Designing an antibody Fv against threonine synthase

The target is threonine synthase: MKLLMCLNCNDVFSLDMYEKGCSCGRSKGKYINQQLAEYTGEFALPLGFTNSSLIQAIKHQPNEGMGKEFTAFVIPKNCETFFKRF

The starting Fv, with heavy chain (HC) and light chain (LC) each numbered sequentially: VH: EVQLVESGGGLVQPGGSLRLSCAASEFTISTSHMSWVRQAPGKGLEWVSVIIPSGVTSYADSVKGRFTISRDNSKNTLYLQMNSLRAEDTGVYYCARRDVDDKEYWGQGTLVTVSS VL: DIQMTQSPSSLSASVGDRVTITCQASQDKMIDVNWYQQKPGKAPKLLIFDTSVLQTGVPSRFSASGSGTDFTFTISSLQPEDIATYYCHQSLGGRITFGQGTRLEIK

The two are predicted to dock like this:
């Protein structure tokens, strides 16, 4: 799953097929299709996580506390599936 | 230094075909967003087509179904196959590259003239 | 697709003048706008990207801003070498459109 973070306002949000922006409006992005996404903004930081790690965390949640962690990663500039808009 | 050199332009009759080439040096075309942009004589810029690293393509409505963008990674060359050419396709055709550091590179352009 | 309408189509100004060119999007899709300079007989050159970010090596007299449907490009003090045609550009969803261009001349 692809996420976008704005380093100016610290908002983190998921993408849709329409353009979405952070709270300050400086970072924006959308899916182009089911596999490709694009983003724009000087402060935009593309993030992702594997659905399997989230599913495992959901299955193994404790009854109380902060919950089970799952894995996210920072996406590099030259990613084929999540890239900066031209 | 990054260079883009277009070729294959010329005079063609309406309904004819041409294939434009853009030879790239100092970078690998499969890792970049590559575009074709045209300019009719004395007119403004018009986007024609783009291919992104994954191989997904997009076309302006005015050329969709007639033009095909492609690349040959072994030759490090971008192509534009132009079929069913019309007089309004006349212009200088540029290839352009945008890299991950927001630098943009353009070729010198190649002239396509569609005339009876 | 989003149409980009530039104003004015042509502009005559003196060296040292402040020059402003505007670009209007046909729809508010939260786009970002790039600005290009094209000198006669040359390929276009990217001056400004992401609505307001100057490309490396572009003089600080160039600036741009905007949001929604309204975008502006400004030369704070016109220089003789700034004679060119200027274009706005957007690329939402891999669908690229340019403005019609603004031809800038020195009086």

All structures and binding outcomes here come from a predictive model, not from measurement.

What happens when HC R98→N is paired with LC S91→P? Predicted affinity is far lower. In the starting design, HC R98 rests against target F86, while LC S91 touches target R85 and hydrogen-bonds to the F86 backbone. The variant cannot be placed reliably. Proline has no hydroxyl to offer that backbone, but either swap could be responsible. The starting design remains the parent, the best so far, on which each step builds.

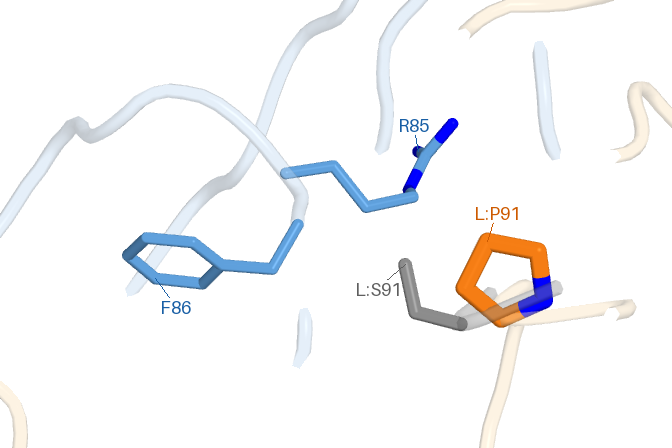
LC S91→P is overlaid on the parent's pose near target R85 and F86, with the old side chain gray, the new one orange and target residues blue. Throughout, dashed lines are the polar contacts of just the one model drawn; the text follows the consensus of the predictions, so the two can differ.

How do HC D101→E and LC S91→I fare? The calculation strongly disfavors them and finds no dependable binding arrangement. Glutamate keeps the charge that pairs HC D101 with target K77, though at greater reach. Isoleucine puts branched bulk where serine meets target R85 and F86. Either could disturb the fit, and neither is kept.

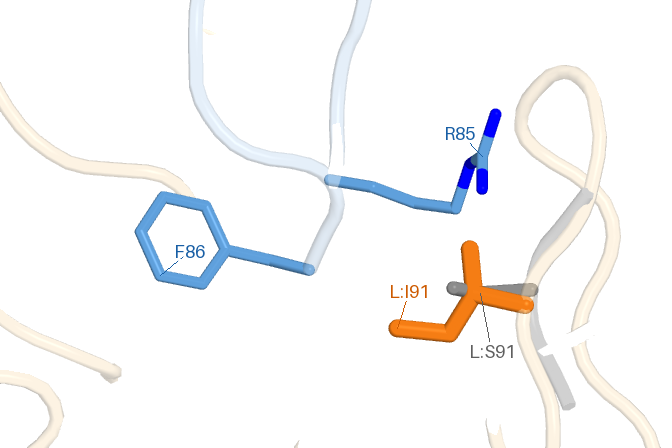
LC S91→I is shown beside target R85 and F86.

What comes of HC I52→A with LC S91→T? Predicted affinity falls sharply, and the complex becomes uncertain. Alanine removes most of the side chain that covers target F83. Threonine retains a hydroxyl but adds a methyl near target R85 and F86. Lost packing and crowding are both plausible causes, so the parent stays.

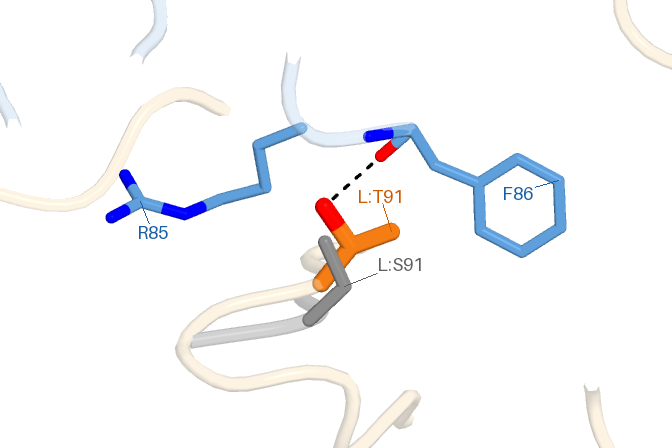
LC S91→T appears with target R85 and F86.

Where does combining LC K29→I and LC G93→D lead? The pair is heavily disfavored by the calculation and is dropped. LC K29 only grazes target E19, whereas the LC G93 backbone hydrogen-bonds to target E38. An aspartate there might repel that glutamate, although no trustworthy structure emerges to confirm it.

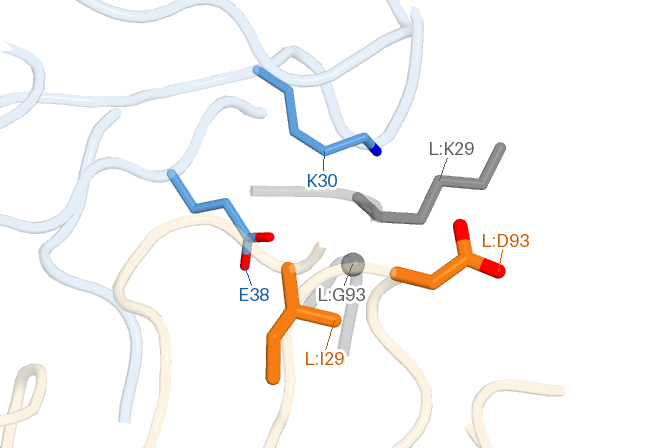
LC G93→D and LC K29→I are overlaid on the parent's pose, with target K30 and E38.

What if HC R98→W accompanies LC S91→E? Predicted affinity is much lower, with no settled placement on the target. Both original residues contact target F86. A bulky indole and a longer, charged side chain may be hard to accommodate around that ring. The parent is unchanged.

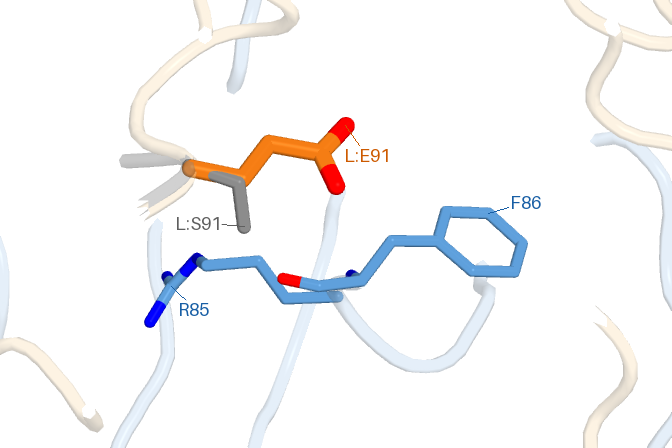
LC S91→E is laid onto the parent's pose near target R85 and F86.

How does the model respond to HC V56→M and HC R98→Y? Predicted affinity is about the same, so neither swap is adopted. Methionine keeps valine's contact with target L36 and also reaches target I32. Tyrosine lies against target F86 as arginine does, suggesting that a positive charge at HC 98 is not essential, at least in this pairing.

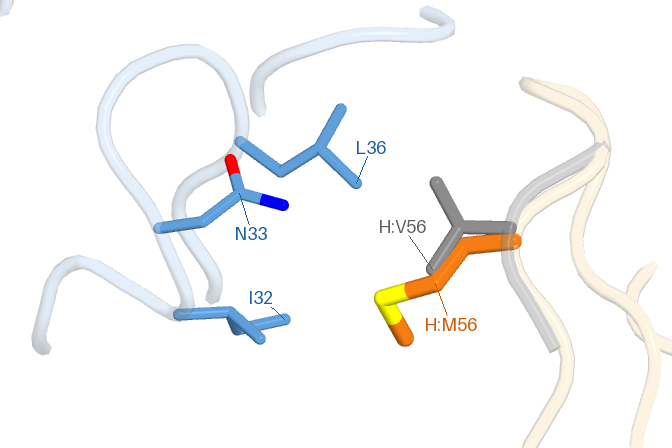
HC V56→M is shown with target I32, N33 and L36.

What does LC G93→L do alone? It leaves predicted affinity essentially unchanged. Leucine meets target I32 but gives up the backbone hydrogen bond to target E38. Elsewhere, gains such as a hydrogen bond from HC H33 to the target K84 backbone come with losses, including those from LC M30 to target K28 and LC D50 to target T40. The changes appear to cancel, and the parent stands.

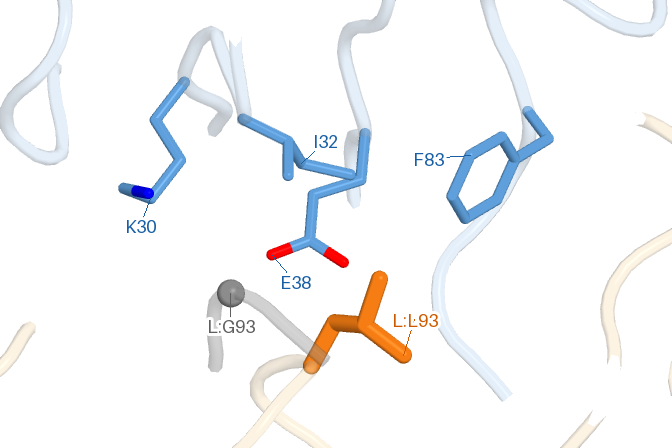
LC G93→L sits among target K30, I32, E38 and F83.

What follows from LC K29→I plus LC L92→E? The calculation strongly disfavors this step, and it is set aside without a reliable structure. LC L92 normally lies against target E19 and K30. Glutamate could attract the lysine, but it could also repel E19 and sacrifice nonpolar packing. Its effect cannot be separated from that of the swap at LC 29.

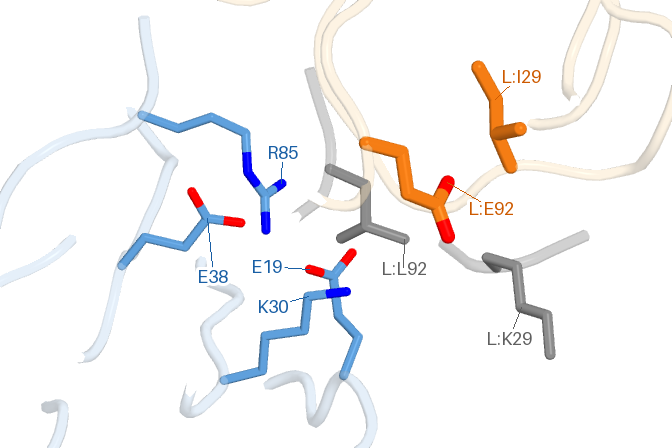
LC L92→E and LC K29→I are drawn with target E19, K30, E38 and R85.

How does LC D50→H compare with the parent? Its predicted affinity is far lower, and it is rejected. The aspartate hydrogen-bonds to target T40, touches target G41 and forms a salt bridge with target K84. With histidine, the binding geometry is unresolved. A larger, mostly neutral ring probably cannot reproduce this polar network.

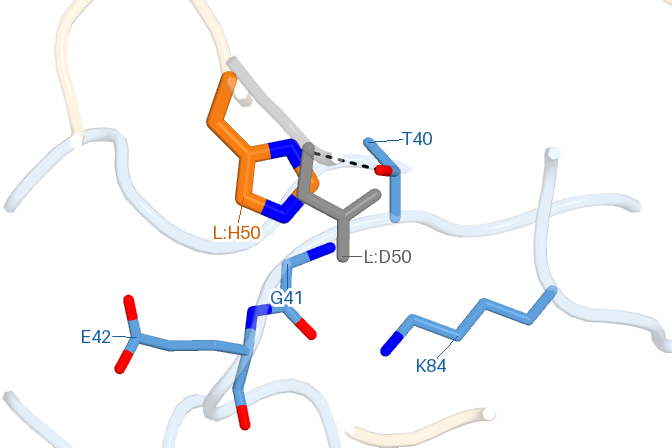
LC D50→H is shown near target T40, G41, E42 and K84.

What is the effect of LC S91→Q together with LC L92→E? Predicted affinity drops steeply, and no convincing complex forms in the model. Glutamine lengthens the small residue beside target R85 and F86, while glutamate replaces the leucine against target E19 and K30. Neither is kept. Every step altering LC S91 has fared badly, though always with another swap alongside.

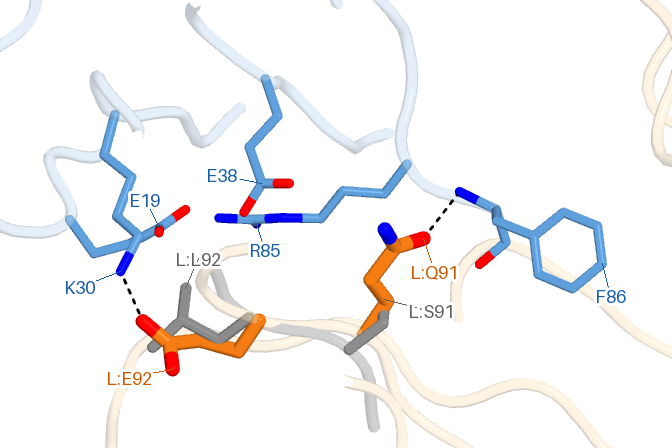
LC S91→Q and LC L92→E appear with target E19, K30, E38, R85 and F86.

What about HC R98→E by itself? It is strongly disfavored by the calculation, so arginine stays. The variant's contacts are uncertain, but glutamate offers less surface for target F86 than arginine or tyrosine does. Because F86 ends the target chain, repulsion from its terminal carboxylate is another possibility.

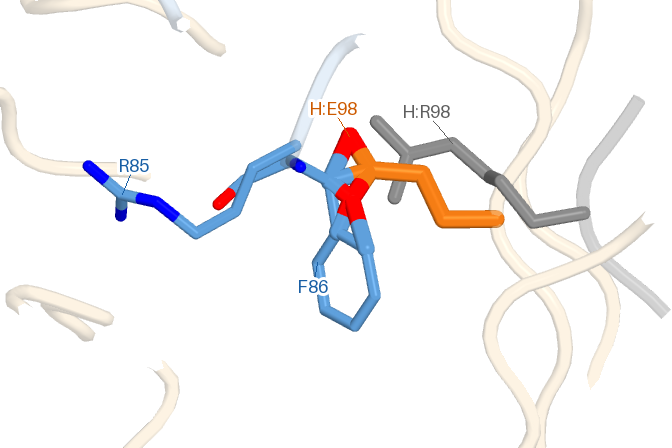
HC R98→E is drawn beside target R85 and F86.

How does LC D32→Q turn out? Predicted affinity is lower, and the swap is discarded. The aspartate forms a salt bridge with target K28 and a hydrogen bond with target T40. Glutamine is longer and uncharged, so losing the ion pair is a likely cost, although the model cannot place this variant with confidence.

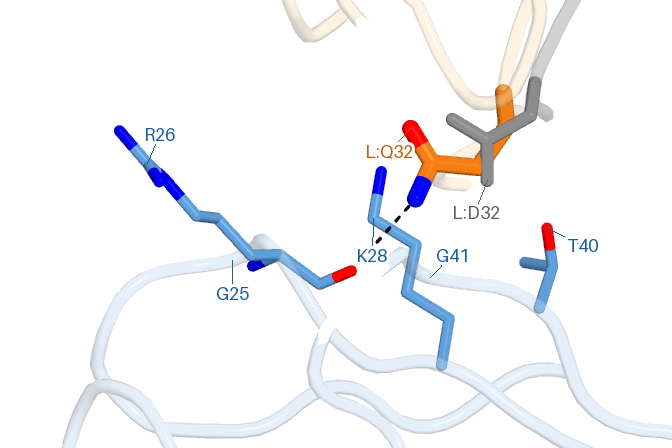
LC D32→Q is shown with target R26, K28, T40 and G41.

What results from LC G94→L? Predicted affinity is higher, and this design becomes the parent. Glycine merely brushes target E38, whereas leucine reaches target I32, F83 and F86. As the only swap, it earns the credit, probably because it covers a hydrophobic patch that glycine cannot reach.

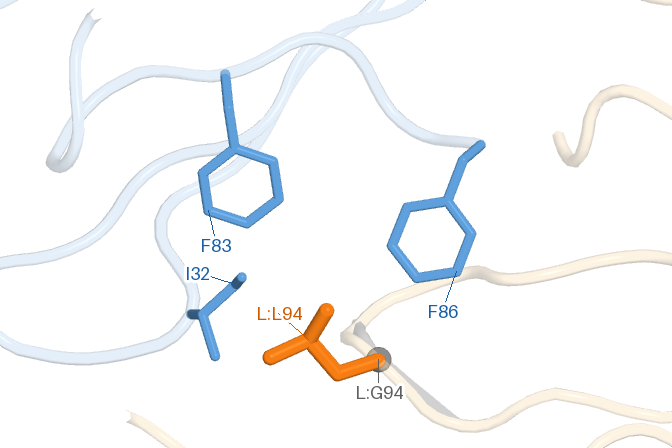
LC G94→L sits beside target I32, F83 and F86.

How do HC P53→R and HC S54→G affect this parent? The calculation favors them, and both carry forward. Proline hardly meets target E80, while arginine extends along target N78 and E80, where its charge may suit the acidic surface. Glycine makes little contact but could let the loop adjust. HC I52 also gains contact with target F86 as LC I96 loses it. Neither swap can claim the gain alone.

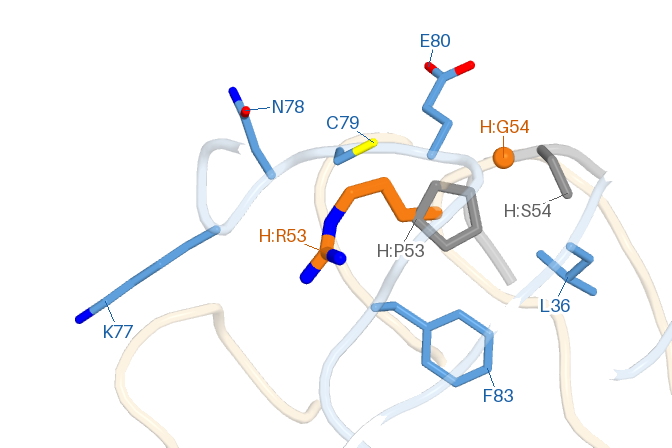
HC P53→R and HC S54→G are shown with target L36, K77, N78, C79, E80 and F83.

What happens with HC H33→Y and HC R98→M? Predicted affinity is far lower, so the parent holds. Tyrosine still touches target F83 and F86, and methionine still touches F86, so the direct contacts do not explain the drop. Nearby rearrangement may contribute. HC V100 leaves target K77 and N78 for F86, and HC I52 loses F86, although HC D101 gains a salt bridge to target K84.

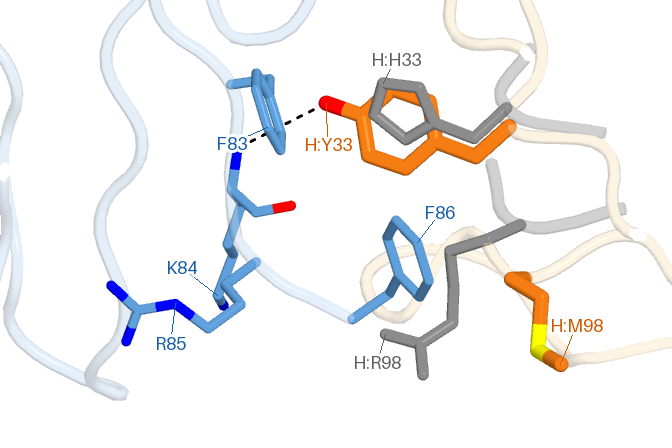
HC H33→Y and HC R98→M appear with target F83, K84, R85 and F86.

Where do HC R53→Y and LC D32→F leave the design? They are disfavored by the calculation and are not retained. Tyrosine keeps target N78 and E80 and adds C79. Phenylalanine spreads across target R26, K28, T40 and G41 but forfeits the aspartate's salt bridge and hydrogen bond, and LC I31 loses its backbone bond to K28. Together with the glutamine result, this suggests that LC 32 is best left acidic.

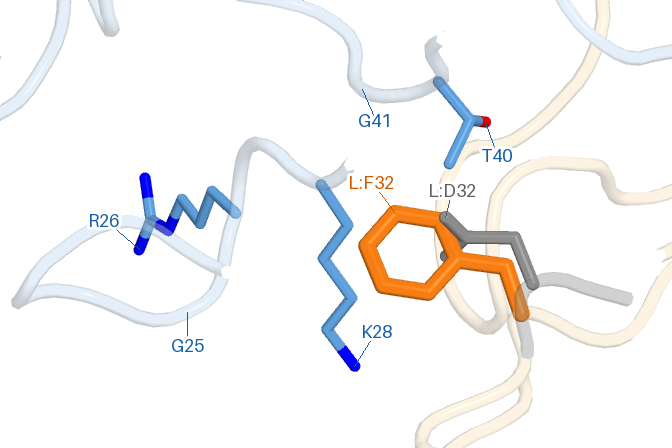
LC D32→F is drawn among target R26, K28, T40 and G41.

What do HC S35→L and LC G93→N bring? Predicted affinity is higher, and both are kept. Serine scarcely reaches target F86, while leucine presses against it. Asparagine preserves the backbone hydrogen bond to target E38 and adds one to target K30. Meanwhile, LC D50 shifts its hydrogen bond from target T40 to the target E42 backbone, and LC L92 leaves K30. Added packing, added hydrogen bonding or both may explain the gain.

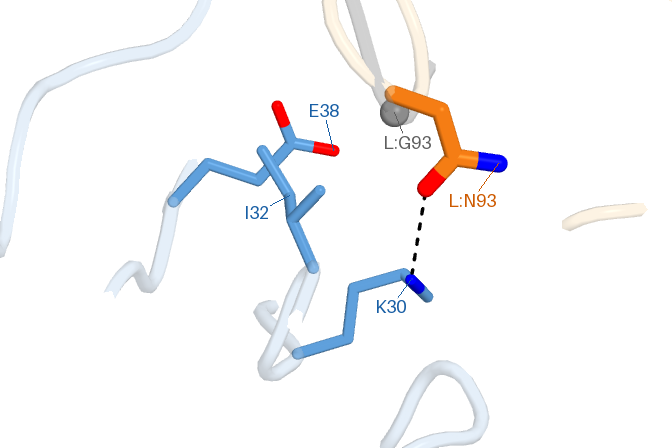
LC G93→N is shown with target K30, I32 and E38.

The best design overall carries HC S35→L, HC P53→R, HC S54→G, LC G93→N and LC G94→L. Its predicted affinity is far higher than that of the start, and its interface is modelled with moderate confidence.

Its sequence is: VH: EVQLVESGGGLVQPGGSLRLSCAASEFTISTSHMLWVRQAPGKGLEWVSVIIRGGVTSYADSVKGRFTISRDNSKNTLYLQMNSLRAEDTGVYYCARRDVDDKEYWGQGTLVTVSS VL: DIQMTQSPSSLSASVGDRVTITCQASQDKMIDVNWYQQKPGKAPKLLIFDTSVLQTGVPSRFSASGSGTDFTFTISSLQPEDIATYYCHQSLNLRITFGQGTRLEIK

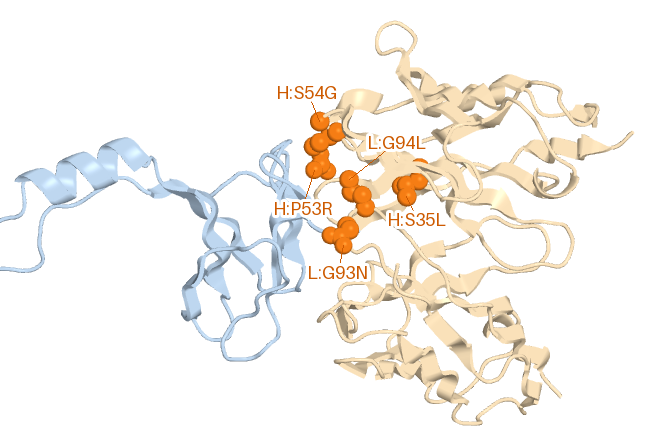
The whole final complex shows the target in pale blue and the binder in pale orange, with side chains that differ from the start as orange spheres.

Against this target, the predictions favor nonpolar cover for target I32, F83 and F86, bordered by matching charges. Leucine at LC 94 is the clearest gain. HC H33 and HC I52 meet both phenylalanines, and HC L35 and HC R98 help enclose F86. Around them, aspartates pair with lysines: LC D32 with target K28, LC D50 and HC D102 with target K84, and HC D101 with target K77. Arginine at HC 53 with glycine at HC 54 is favored as a pair, as is a neutral amide at LC 93 with leucine at HC 35.

The predictions argue against giving up the acids at LC 32 and LC 50 or putting one at HC 98. More tentatively, since the evidence comes from paired swaps, they favor keeping the small serine at LC 91 and avoiding acids at LC 92 and LC 93. Extra contact is no guarantee of higher predicted affinity, particularly when it displaces a salt bridge or hydrogen bond.